# Redesigning a three-helix minibinder against a tyrosine-type recombinase, one step at a time

The target is a tyrosine-type recombinase/integrase from Roseimicrobium sp. ORNL1; the sequence below may be only one domain of it.

Target sequence: MVAYTRENTINRRCAASGDFVEFMGLSGLGNGEVAELKVRDVDLARGKIWVRRQKTDTGFHIPIFPRLRPLVERLVRAQRSDPNAKLVPISEAKHALDSACKALQFPHFTQRSLRRMFITDALEKGIDVKTIAEWQGHRDGGKLILETYSHVRRPHHDRMAELLA

Starting binder sequence: MIKFNAKHRRQFKRPARRMLAAVEDLPGPGAYRVEDRGQAFLRLLDSGADDPETQEKLREAFIEFLSAVVALAEQ

Structure prediction before any mutation:
């Protein structure tokens, strides 16, 4: 067996910028939300993360999605379960993301692009718009969700119209 | 992110192959991670399948490849 497997490389230390980008993509949270997460905001037993809204005492919960859970567990361990430690120990990954897109010569990708990918995945799995909006903290009044919904659901909308025949 | 349509698949394949060539002989787990994630992404791009399950795998593989590249650039 090769010493470098997917599971093997997952357990190796990863630079915080890579973890930040992956967290945003797998959770649907934005830069400011991920930057504010602390270890104490993670409840592994209940499978929930408390997401604080704009440095206030208010916020919303998201589930620890199965695809996100390995990263969350690793981050909590990396911070030695210190409840006051930042979950991802940097404040943003915008420059790193921009640099990576430039190095790859990819179309420019941003946190909005990652958020749209999350919403697309959820919609294609049949998750309702209200649930997705709650997981997004009702950000921008749900505008991005509805824009994405129209694109993803066009064939469904056509089929539903037949029900009014 | 949007759907990986035929135009997007062409836009991403060449740069991904270029990155894999650039890391091919670099030592260390960061370079290995980029190679592993990049090959997984390319395999899905080459498949041509357009069903929702494949699109989800493409988006996840893209995020993981991008994360690995970001991490390598920060070392």
């Amino acid at each position: 067996m090769v010493a470098y497997t997917r599971e093997n490389t997952i357990n190796r230390r990863c630079a915080a910028s890579g973890d930040f980008v992956e967290f945003m993509g797998l959770s649907g949270l934005g830069n400011g939300e991920v930057a504010e997460l602390k270890v104490r905001d993670v409840d592994l037993a209940r499978g929930k993360i408390w997401v604080r809204r704009q440095k206030t005492d208010t916020g919303f919960h998201i589930p620890i999605f199965p695809r996100l859970r390995p990263l969350v567990e690793r981050l909590v361990r990396a911070q030695r379960s210190d409840p006051n430690a930042k979950l991802v120990p940097i404040s943003e990954a915008k420059h790193a993301l921009d640099s990576a897109c430039k190095a790859l010569q990819f179309p420019h990708f941003t946190q909005r692009s990652l958020r749209r990918m999350f919403i697309t995945d959820a919609l294609e799995k049949g998750i309702d718009v209200k649930t997705i909006a709650e997981w997004q903290g009702h950000r921008d009044g749900g505008k991005l969700i509805l824009e994405t919904y129209s694109h993803v659901r066009r064939p469904h909308h056509d089929r539903m119209a037949e029900l009014l025949a | 992110m949007i759907k990986f349509n035929a135009k997007h698949r062409r836009q991403f394949k060449r740069p991904a192959r270029r990155m894999l060539a650039a890391v091919e002989d670099l030592p260390g787990p960061g370079a290995y991670r980029v190679e592993d994630r990049g090959q997984a992404f390319l395999r899905l791009l080459d498949s041509g399948a357009d069903d929702p399950e494949t699109q989800e795998k493409l988006r996840e593989a893209f995020i993981e490849f991008l994360s690995a590249v970001v991490a390598l650039a920060e070392q």

Every structure here, and every verdict on a mutation, was computed by a prediction model; nothing was measured.

## Step 1: F12M + P15M

Both mutations fell in the binder's helix 1. Phe12 packed against the target's Phe106 and Pro107, and Pro15 sat against the same Phe106. Each was replaced by methionine, which is also nonpolar but has a flexible, unbranched chain.

The pair was predicted to impair binding by a large margin, so the starting design remained the running best. The model could no longer place the binder reliably, which leaves no new contacts to describe. Since methionine is still greasy, a loss of nonpolar character is probably not the explanation. The two changes came together, so neither can be singled out.

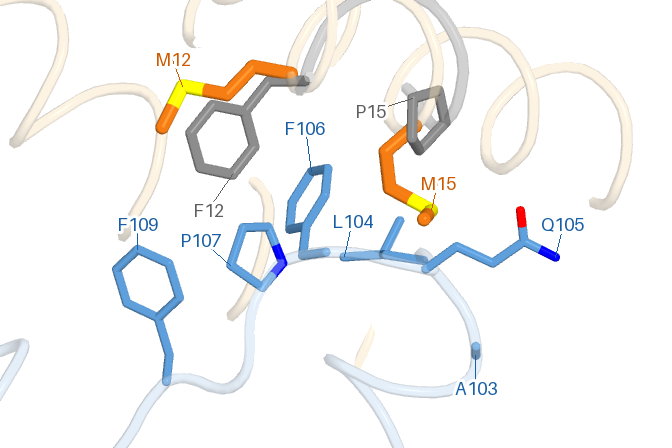
Close-up of F12M and P15M laid onto the earlier design's pose, with the old side chains gray, the new ones orange and the target's residues, among them Leu104, Phe106 and Phe109, blue. The close-ups each come from a single predicted structure, whose polar contacts are dashed; a bond that most other predictions lack is treated as absent in the text.

## Step 2: F62Y

Phe62, in the binder's helix 3, packed against three target residues: Phe106, Phe109 and Met117. The mutation to tyrosine kept the aromatic ring and added a single hydroxyl group.

In the prediction this variant came out far behind the running best, and it was dropped. No trustworthy placement remained, so the fate of those three contacts is unknown. The likely reason is polarity: the added hydroxyl would have to sit among nonpolar target side chains.

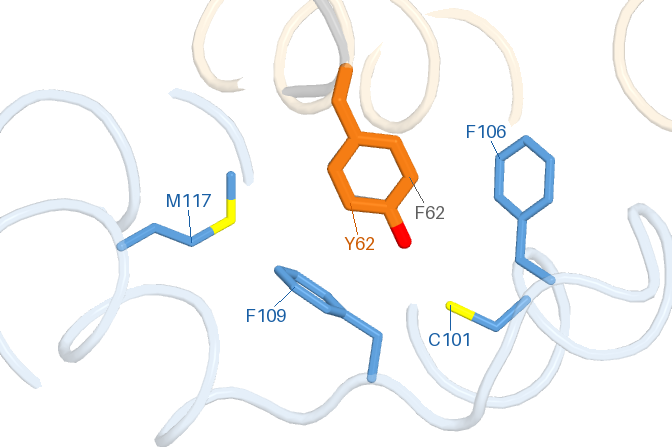
Close-up of F62Y beside the target's Cys101, Phe106, Phe109 and Met117.

## Step 3: M1Y + R33D

Met1, in the binder's opening loop, packed on the target's Phe109. Arg33, in helix 2, made only marginal contact with the target's Thr9 and Cys14. The first mutation brought in a larger aromatic residue, and the second reversed a charge.

The double mutant was predicted to weaken binding, and the starting design stayed in place. Tyr1 found no lasting partner on the target, while Asp33 settled against Thr9. Binder residue Pro29 also lost its packing on the target's Arg12. The missing Phe109 contact may have contributed, but the effects of the two mutations can't be separated.

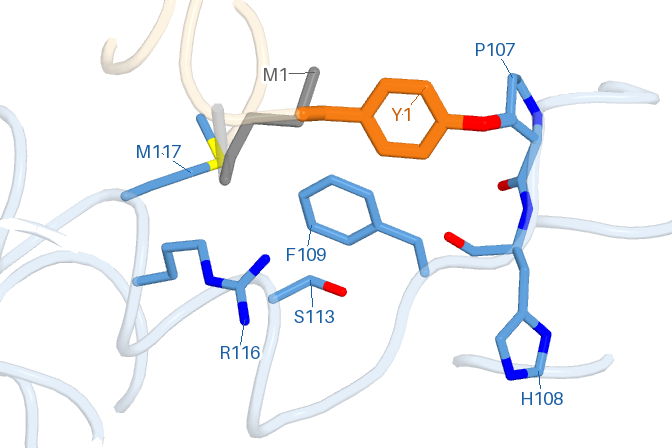
Close-up of M1Y near the target's Pro107, Phe109, Arg116 and Met117.

## Step 4: L66V

Leu66 sat in the middle of helix 3 and packed on the target's Val21 and Leu97. Valine is equally nonpolar but shorter.

The change was predicted to impair binding, clearly though not drastically, and was not carried forward. Val66 no longer packed on Val21 or Leu97 and rested on the target's Phe106 instead. Pro29 again lost its contact with Arg12. Size is the likely issue: valine probably doesn't reach far enough to fill the space leucine occupied.

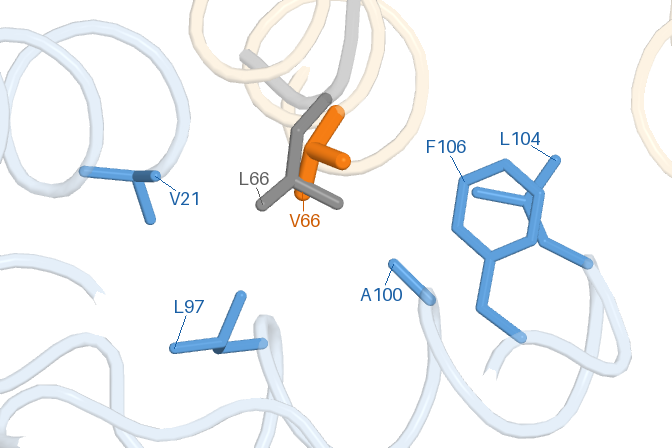
Close-up of L66V with the target's Val21, Leu97, Ala100, Leu104 and Phe106.

## Step 5: Y32Q

Tyr32, in helix 2, packed on the target's Tyr4 and Thr9, near the start of the target chain. The mutation swapped its aromatic ring for a smaller, polar side chain.

Glutamine came out behind in the prediction, and the running best did not change. Gln32 held no steady contact with the target. Elsewhere, the binder's Gln11 gained packing on Pro107 and Glu74 gained packing on Cys14, while three contacts vanished: Pro29 with Arg12, the Asp36 salt bridge with Arg6, and the Ser67 hydrogen bond to the backbone of Gly18. The lost aromatic packing is a plausible cause, though with so much shifting at once it isn't a certain one.

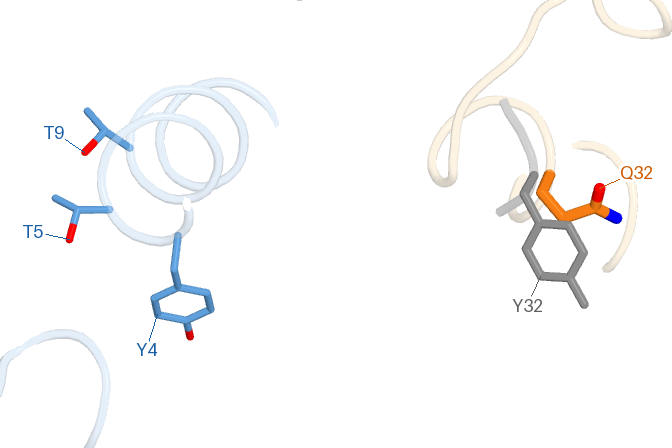
Close-up of Y32Q beside the target's Tyr4, Thr5 and Thr9.

## Step 6: P15L

This step returned to Pro15, which packed on the target's Phe106, and changed it alone. Leucine is nonpolar too, so the greasy character of the position was preserved.

Binding was predicted to be much weaker, and the mutation was discarded. The model again gave no dependable placement, so there are no new contacts to compare. Polarity can't account for the drop, and the contacts don't offer another explanation. The result does show that, in the prediction, a change at Pro15 can be costly without any change at Phe12.

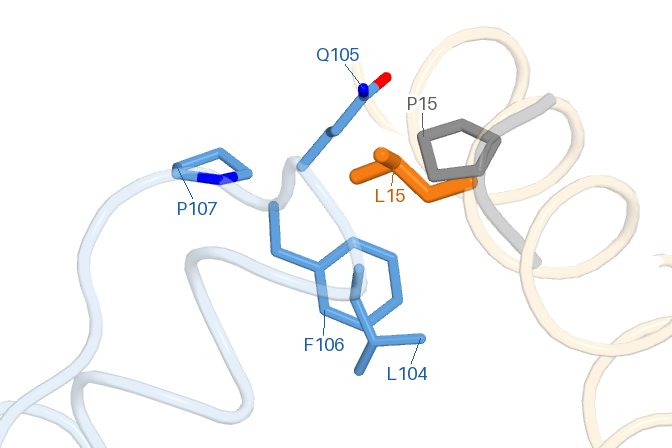
Close-up of P15L laid onto the earlier design's pose, with the target's Leu104, Gln105, Phe106 and Pro107.

## Step 7: L66K

Leu66, still packing on the target's Val21 and Leu97, was now replaced by lysine: a long side chain, but one ending in a positive charge.

The prediction put this variant far behind, and the starting design was kept. The binder's placement could not be trusted, so the contacts of Lys66 are unknown. Burying a charge against nonpolar residues is normally unfavorable, which is the probable reason. Together with L66V, this suggests the position needs a side chain that is both nonpolar and long enough.

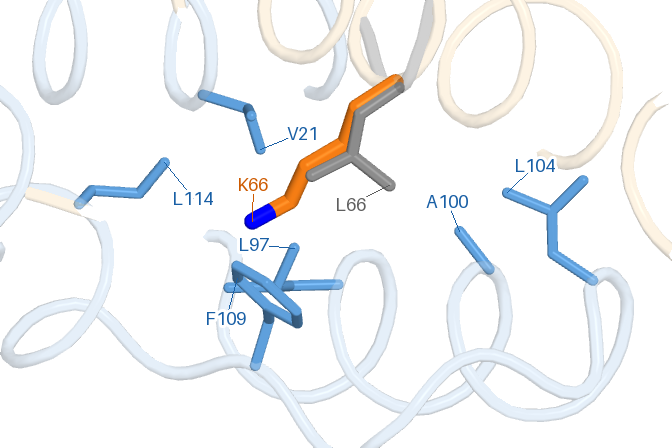
Close-up of L66K laid onto the earlier design's pose, with the target's Val21, Leu97, Ala100 and Phe109.

## Step 8: I63Q

Ile63, in the binder's helix 3, packed on the target's Glu22 and Gly25. Glutamine is of similar length but polar.

The mutation was predicted to impair binding severely, and it went no further. As in the other large losses, no reliable placement survived to show new contacts. The likely cause is the exchange of a nonpolar side chain for a polar one on the face of helix 3 that lies against the target.

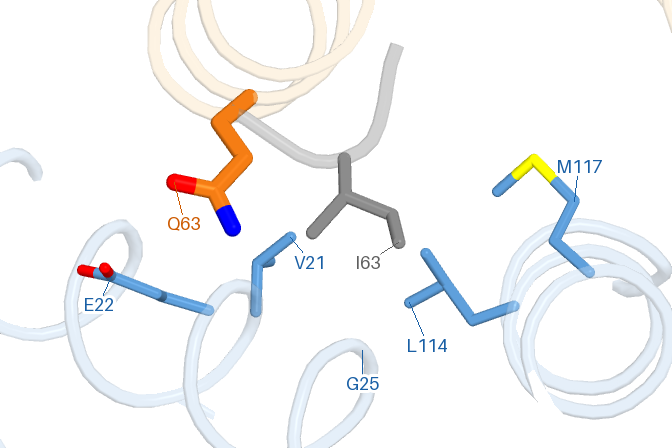
Close-up of I63Q near the target's Val21, Glu22, Gly25 and Met117.

## Step 9: R59I

Arg59, in helix 3, did two jobs. It packed on the target's Met117 and Asp121, and it formed salt bridges with Asp121 and Glu124. Isoleucine is nonpolar, uncharged and considerably shorter.

The variant came out far behind in the prediction, and the running best stood. The binder could not be placed with confidence. Isoleucine can't pair with the two acidic residues, and it also has less reach, so either loss could be responsible. This mutation alone doesn't tell them apart.

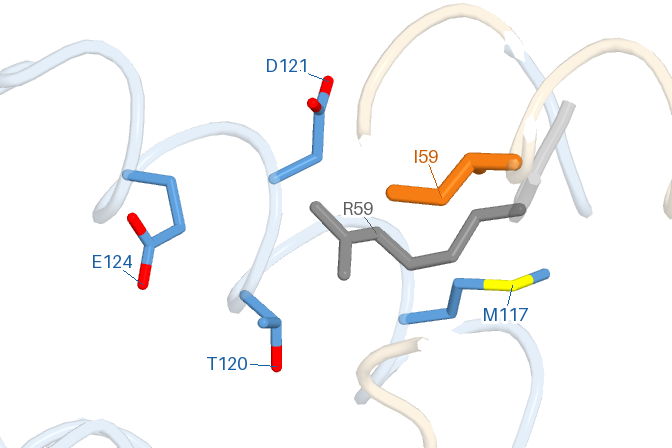
Close-up of R59I beside the target's Met117, Thr120, Asp121 and Glu124.

## Step 10: R33M

Arg33, on helix 2, had only slight contact with the target's Thr9 and Cys14. Here it was changed alone, to an uncharged, nonpolar methionine.

The prediction showed no meaningful difference, so the starting design was retained. Met33 packed on Cys14, and the neighboring Tyr32 gained packing on the target's Thr5 and a hydrogen bond to the backbone of Arg6. These extra contacts brought no predicted benefit. Arg33 had been doing little at the interface, which probably explains why losing its charge cost so little.

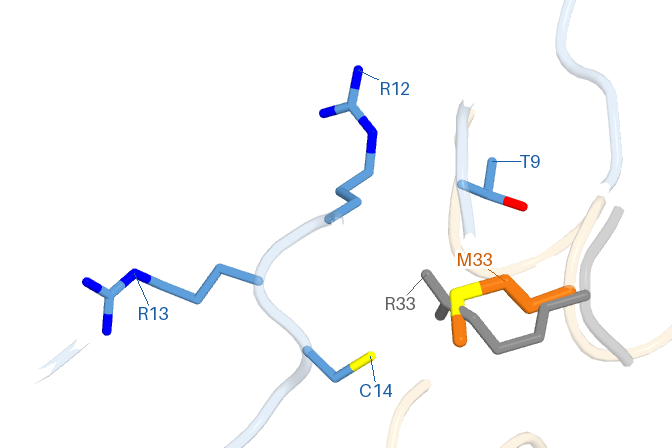
Close-up of R33M with the target's Thr9, Arg12, Arg13 and Cys14.

## Step 11: F12Y + E56P

Phe12 packed on the target's Phe106 and Pro107. Glu56, in helix 3, formed a salt bridge with the target's Lys125. The pair added a hydroxyl at the first position and removed a charge at the second.

Predicted binding was essentially unchanged, and neither mutation was adopted. Tyr12 kept its packing on Phe106 but not on Pro107, while Pro56 only grazed Asp121 and Glu124. The salt bridge was gone without a visible net penalty, so it may have been worth little. A cost at one position offset by a gain at the other is equally possible.

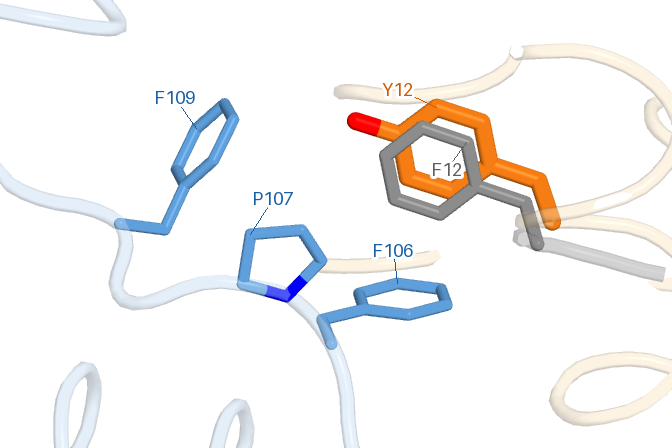
Close-up of F12Y beside the target's Phe106, Pro107 and Phe109.

## Step 12: E64K

Glu64, in helix 3, formed a salt bridge with the target's Arg6 but also lay close to Glu22, a target residue of the same charge. Lysine reversed the sign.

This mutation was predicted to improve binding, and E64K became the new running best. Lys64 itself only brushed Glu22, but the binder's Arg37 now made a salt bridge with that residue. Three contacts disappeared: Pro29 with Arg12, Asp36 with Arg6, and Ser67 with the backbone of Gly18. The same three were lost with Y32Q, which fared worse, so they are a poor guide to the outcome. Relief of the repulsion at Glu22 is the likely reason for the gain.

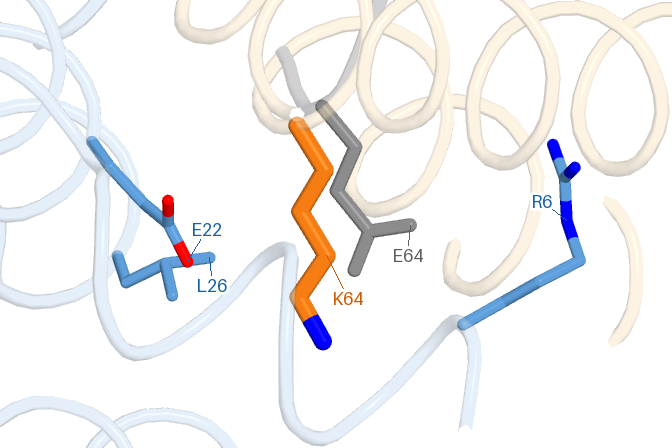
Close-up of E64K with the target's Arg6, Glu22 and Leu26.

## Step 13: E60L + A71D

Both mutations were in helix 3 and were added to the E64K design. Glu60 lay at the edge of contact with the target's Leu26 and Arg67, while Ala71 packed on Ala15.

The combination was predicted to weaken binding, so the E64K design was kept. Leu60 still had only a faint contact with Leu26. Asp71 kept its packing on Ala15 and gained a hydrogen bond to the backbone of Gly18. Lys64 formed a salt bridge with Glu22, and Glu74 exchanged its packing on Ser17 for a hydrogen bond. On paper that looks favorable, so the contacts don't explain the loss, nor do they show which mutation caused it.

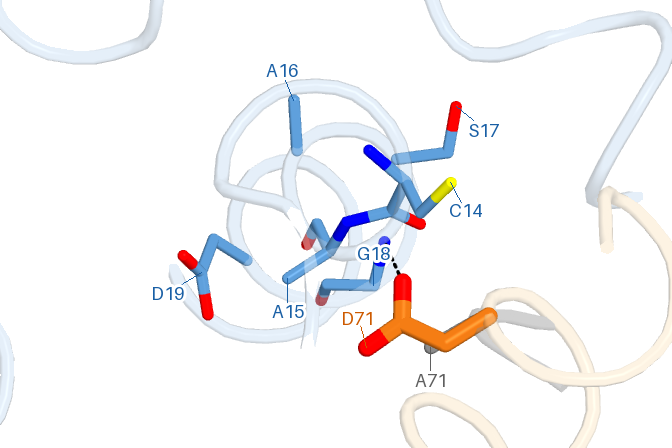
Close-up of A71D near the target's Ala15, Ser17, Gly18 and Asp19.

## Step 14: P15F

Pro15, packing on the target's Phe106, was changed to a large aromatic residue that might be expected to cover more of the surface.

Phenylalanine came out behind in the prediction, and the E64K design remained the running best. Phe15 did touch more of the target, packing on Leu104, Gln105 and Phe106. The broader contact did not translate into stronger predicted binding, and nothing in the contacts says why. All the variants with a replaced Pro15 had now lost ground, although the methionine version also carried F12M.

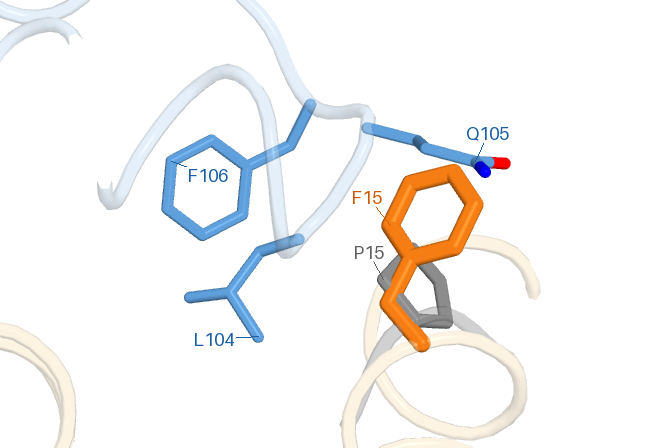
Close-up of P15F with the target's Leu104, Gln105 and Phe106.

## Step 15: E56S

Glu56 made a salt bridge with the target's Lys125, in a part of the interface where the acidic Asp121 also lies. Serine is small, polar and uncharged.

The mutation was predicted to strengthen binding, and it was carried forward alongside E64K. Ser56 hydrogen-bonded to both Asp121 and Lys125. Glutamate shares its negative charge with Asp121, so a neutral side chain probably suits this mixed pair better, even at the cost of a salt bridge.

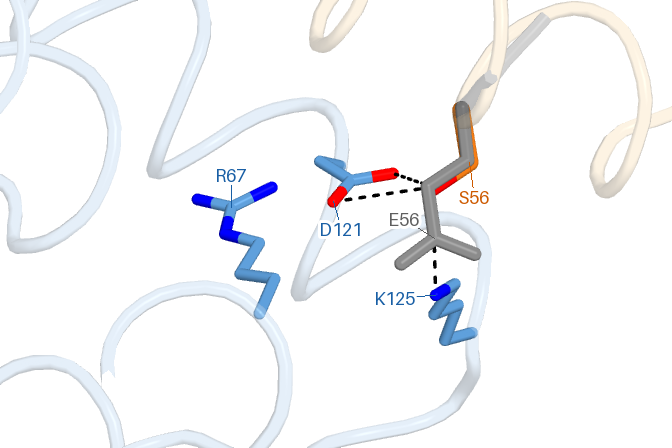
Close-up of E56S beside the target's Arg67, Asp121 and Lys125.

## Step 16: G30F

Gly30, in helix 2, had no steady contact with the target. Phenylalanine put a large aromatic side chain where there had been none.

The predicted effect was negligible, and the running best kept its glycine. Phe30 packed on the target's Ile10 and Ala15. The binder's Glu74 gave up its packing on Ala96 and gained hydrogen bonds to Ser17, including one to its backbone. New nonpolar contact was clearly available here, but it was not enough by itself to move the prediction.

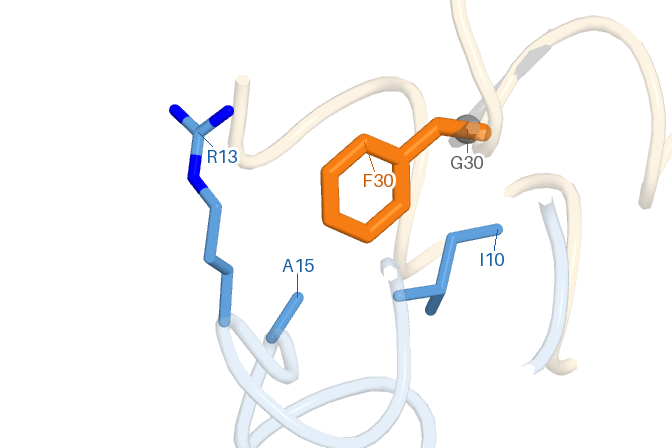
Close-up of G30F with the target's Ile10, Arg13 and Ala15.

## Step 17: Y32R + S67A

In the current design, Tyr32 packed on the target's Arg6. Ser67, in helix 3, packed on Gly18 and Glu22 and hydrogen-bonded to Glu22. The pair replaced an aromatic residue with a charged one and removed a hydroxyl.

The double mutant was predicted to bind about as well as the running best, so it was not adopted. Arg32 had no steady target contact. Ala67 kept the packing but lost the hydrogen bond. Ile2 moved from Thr120 to Phe109 and Met117, and the Glu35 salt bridge with Arg6 broke. Neither original side chain looks essential in this background, unless the two effects cancelled.

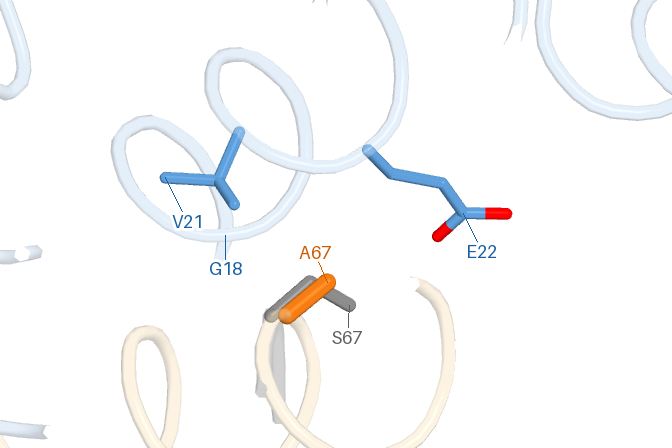
Close-up of S67A near the target's Gly18, Val21 and Glu22.

## Step 18: R59F

Arg59 packed on the target's Met117 and Thr120 and formed salt bridges with Asp121 and Glu124. Phenylalanine gave up the charge but supplied a broad aromatic ring.

The prediction was close to level, and Arg59 was retained. Phe59 packed on Arg67, Met117, Phe118 and Asp121. Elsewhere in the binder, Phe4 gained packing on Met117, Glu60 gained packing on Arg67, and Glu53 formed a salt bridge with Lys125. The larger nonpolar surface probably made up for the lost salt bridges. That would also fit the failure of isoleucine, which offers neither charge nor comparable bulk.

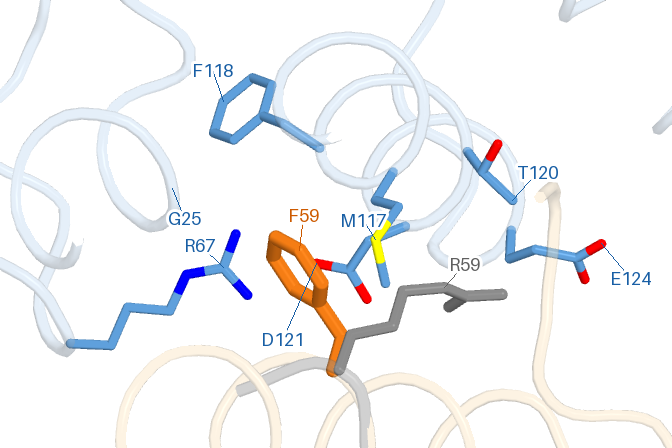
Close-up of R59F with the target's Arg67, Met117, Phe118, Asp121 and Glu124.

## Step 19: F12L + G30F

Phe12 packed on the target's Phe106 and Pro107, and Gly30 again had no steady contact. Leucine is smaller than phenylalanine and not aromatic; the glycine change repeated one already tried alone.

Together they were predicted to improve binding, and both joined the running best. Leu12 held on to Phe106, Phe30 packed on Ala15, and the whole binder shifted. Phe4 gained Met117, His8 gained Phe106, and Pro15 moved from Phe106 to Leu104. Arg18's hydrogen bond to Gln105 and Glu35's salt bridge with Arg6 were lost. G30F alone had made no difference in this same background, so the gain probably depends on F12L, either by itself or in combination.

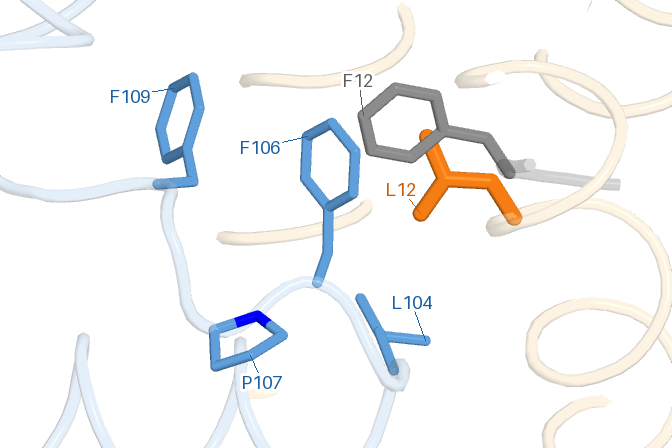
Close-up of F12L beside the target's Leu104, Phe106, Pro107 and Phe109.

## The best design

The overall best was the design from this last step, carrying F12L, G30F, E56S and E64K. It was predicted to bind far better than the starting design, with a confidently placed interface.

Final binder sequence: MIKFNAKHRRQLKRPARRMLAAVEDLPGPFAYRVEDRGQAFLRLLDSGADDPETQSKLREAFIKFLSAVVALAEQ

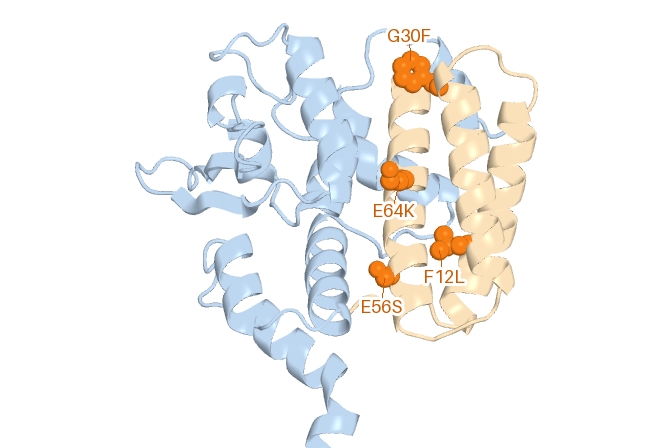
The whole final complex, with the target in pale blue, the binder in pale orange and the side chains that differ from the start as orange spheres.

## What this target wants from a binder

The predictions favor a nonpolar stripe along the binder's helix 3. Phe62 faces the target's Phe106, Phe109 and Met117, and even an added hydroxyl was costly there. Ile63 did not tolerate a polar replacement. Leu66 needs to be both nonpolar and long: valine lost ground and lysine lost much more. Val70 packs on Ser17, Gly18, Val21 and Ala96 in the final model, but it was never varied.

In helix 1, Pro15 is best left alone, since every variant that replaced it did worse, for reasons the contacts don't reveal. Position 12 is more forgiving and should stay nonpolar against Phe106; leucine appeared in the best design, though only together with G30F.

Charge matters around the edges. Near the target's Glu22, a positive residue at position 64 is favored over a negative one. Near Asp121 and Lys125, a small neutral serine at position 56 did better than glutamate. At position 59, arginine suits the acidic Asp121 and Glu124, and phenylalanine was an even trade, but isoleucine was not.

Helix 2 offers less leverage. Arg33 could become methionine at no predicted cost, and Phe30 added contact without a gain of its own. Tyr32 mattered in the starting design but seemed replaceable later, in a variant that also changed Ser67.

The things to avoid are polar or charged groups in the helix 3 stripe, negative charge facing Glu22, and the assumption that more contacts mean tighter binding. P15F touched more of the target and was still predicted to be worse.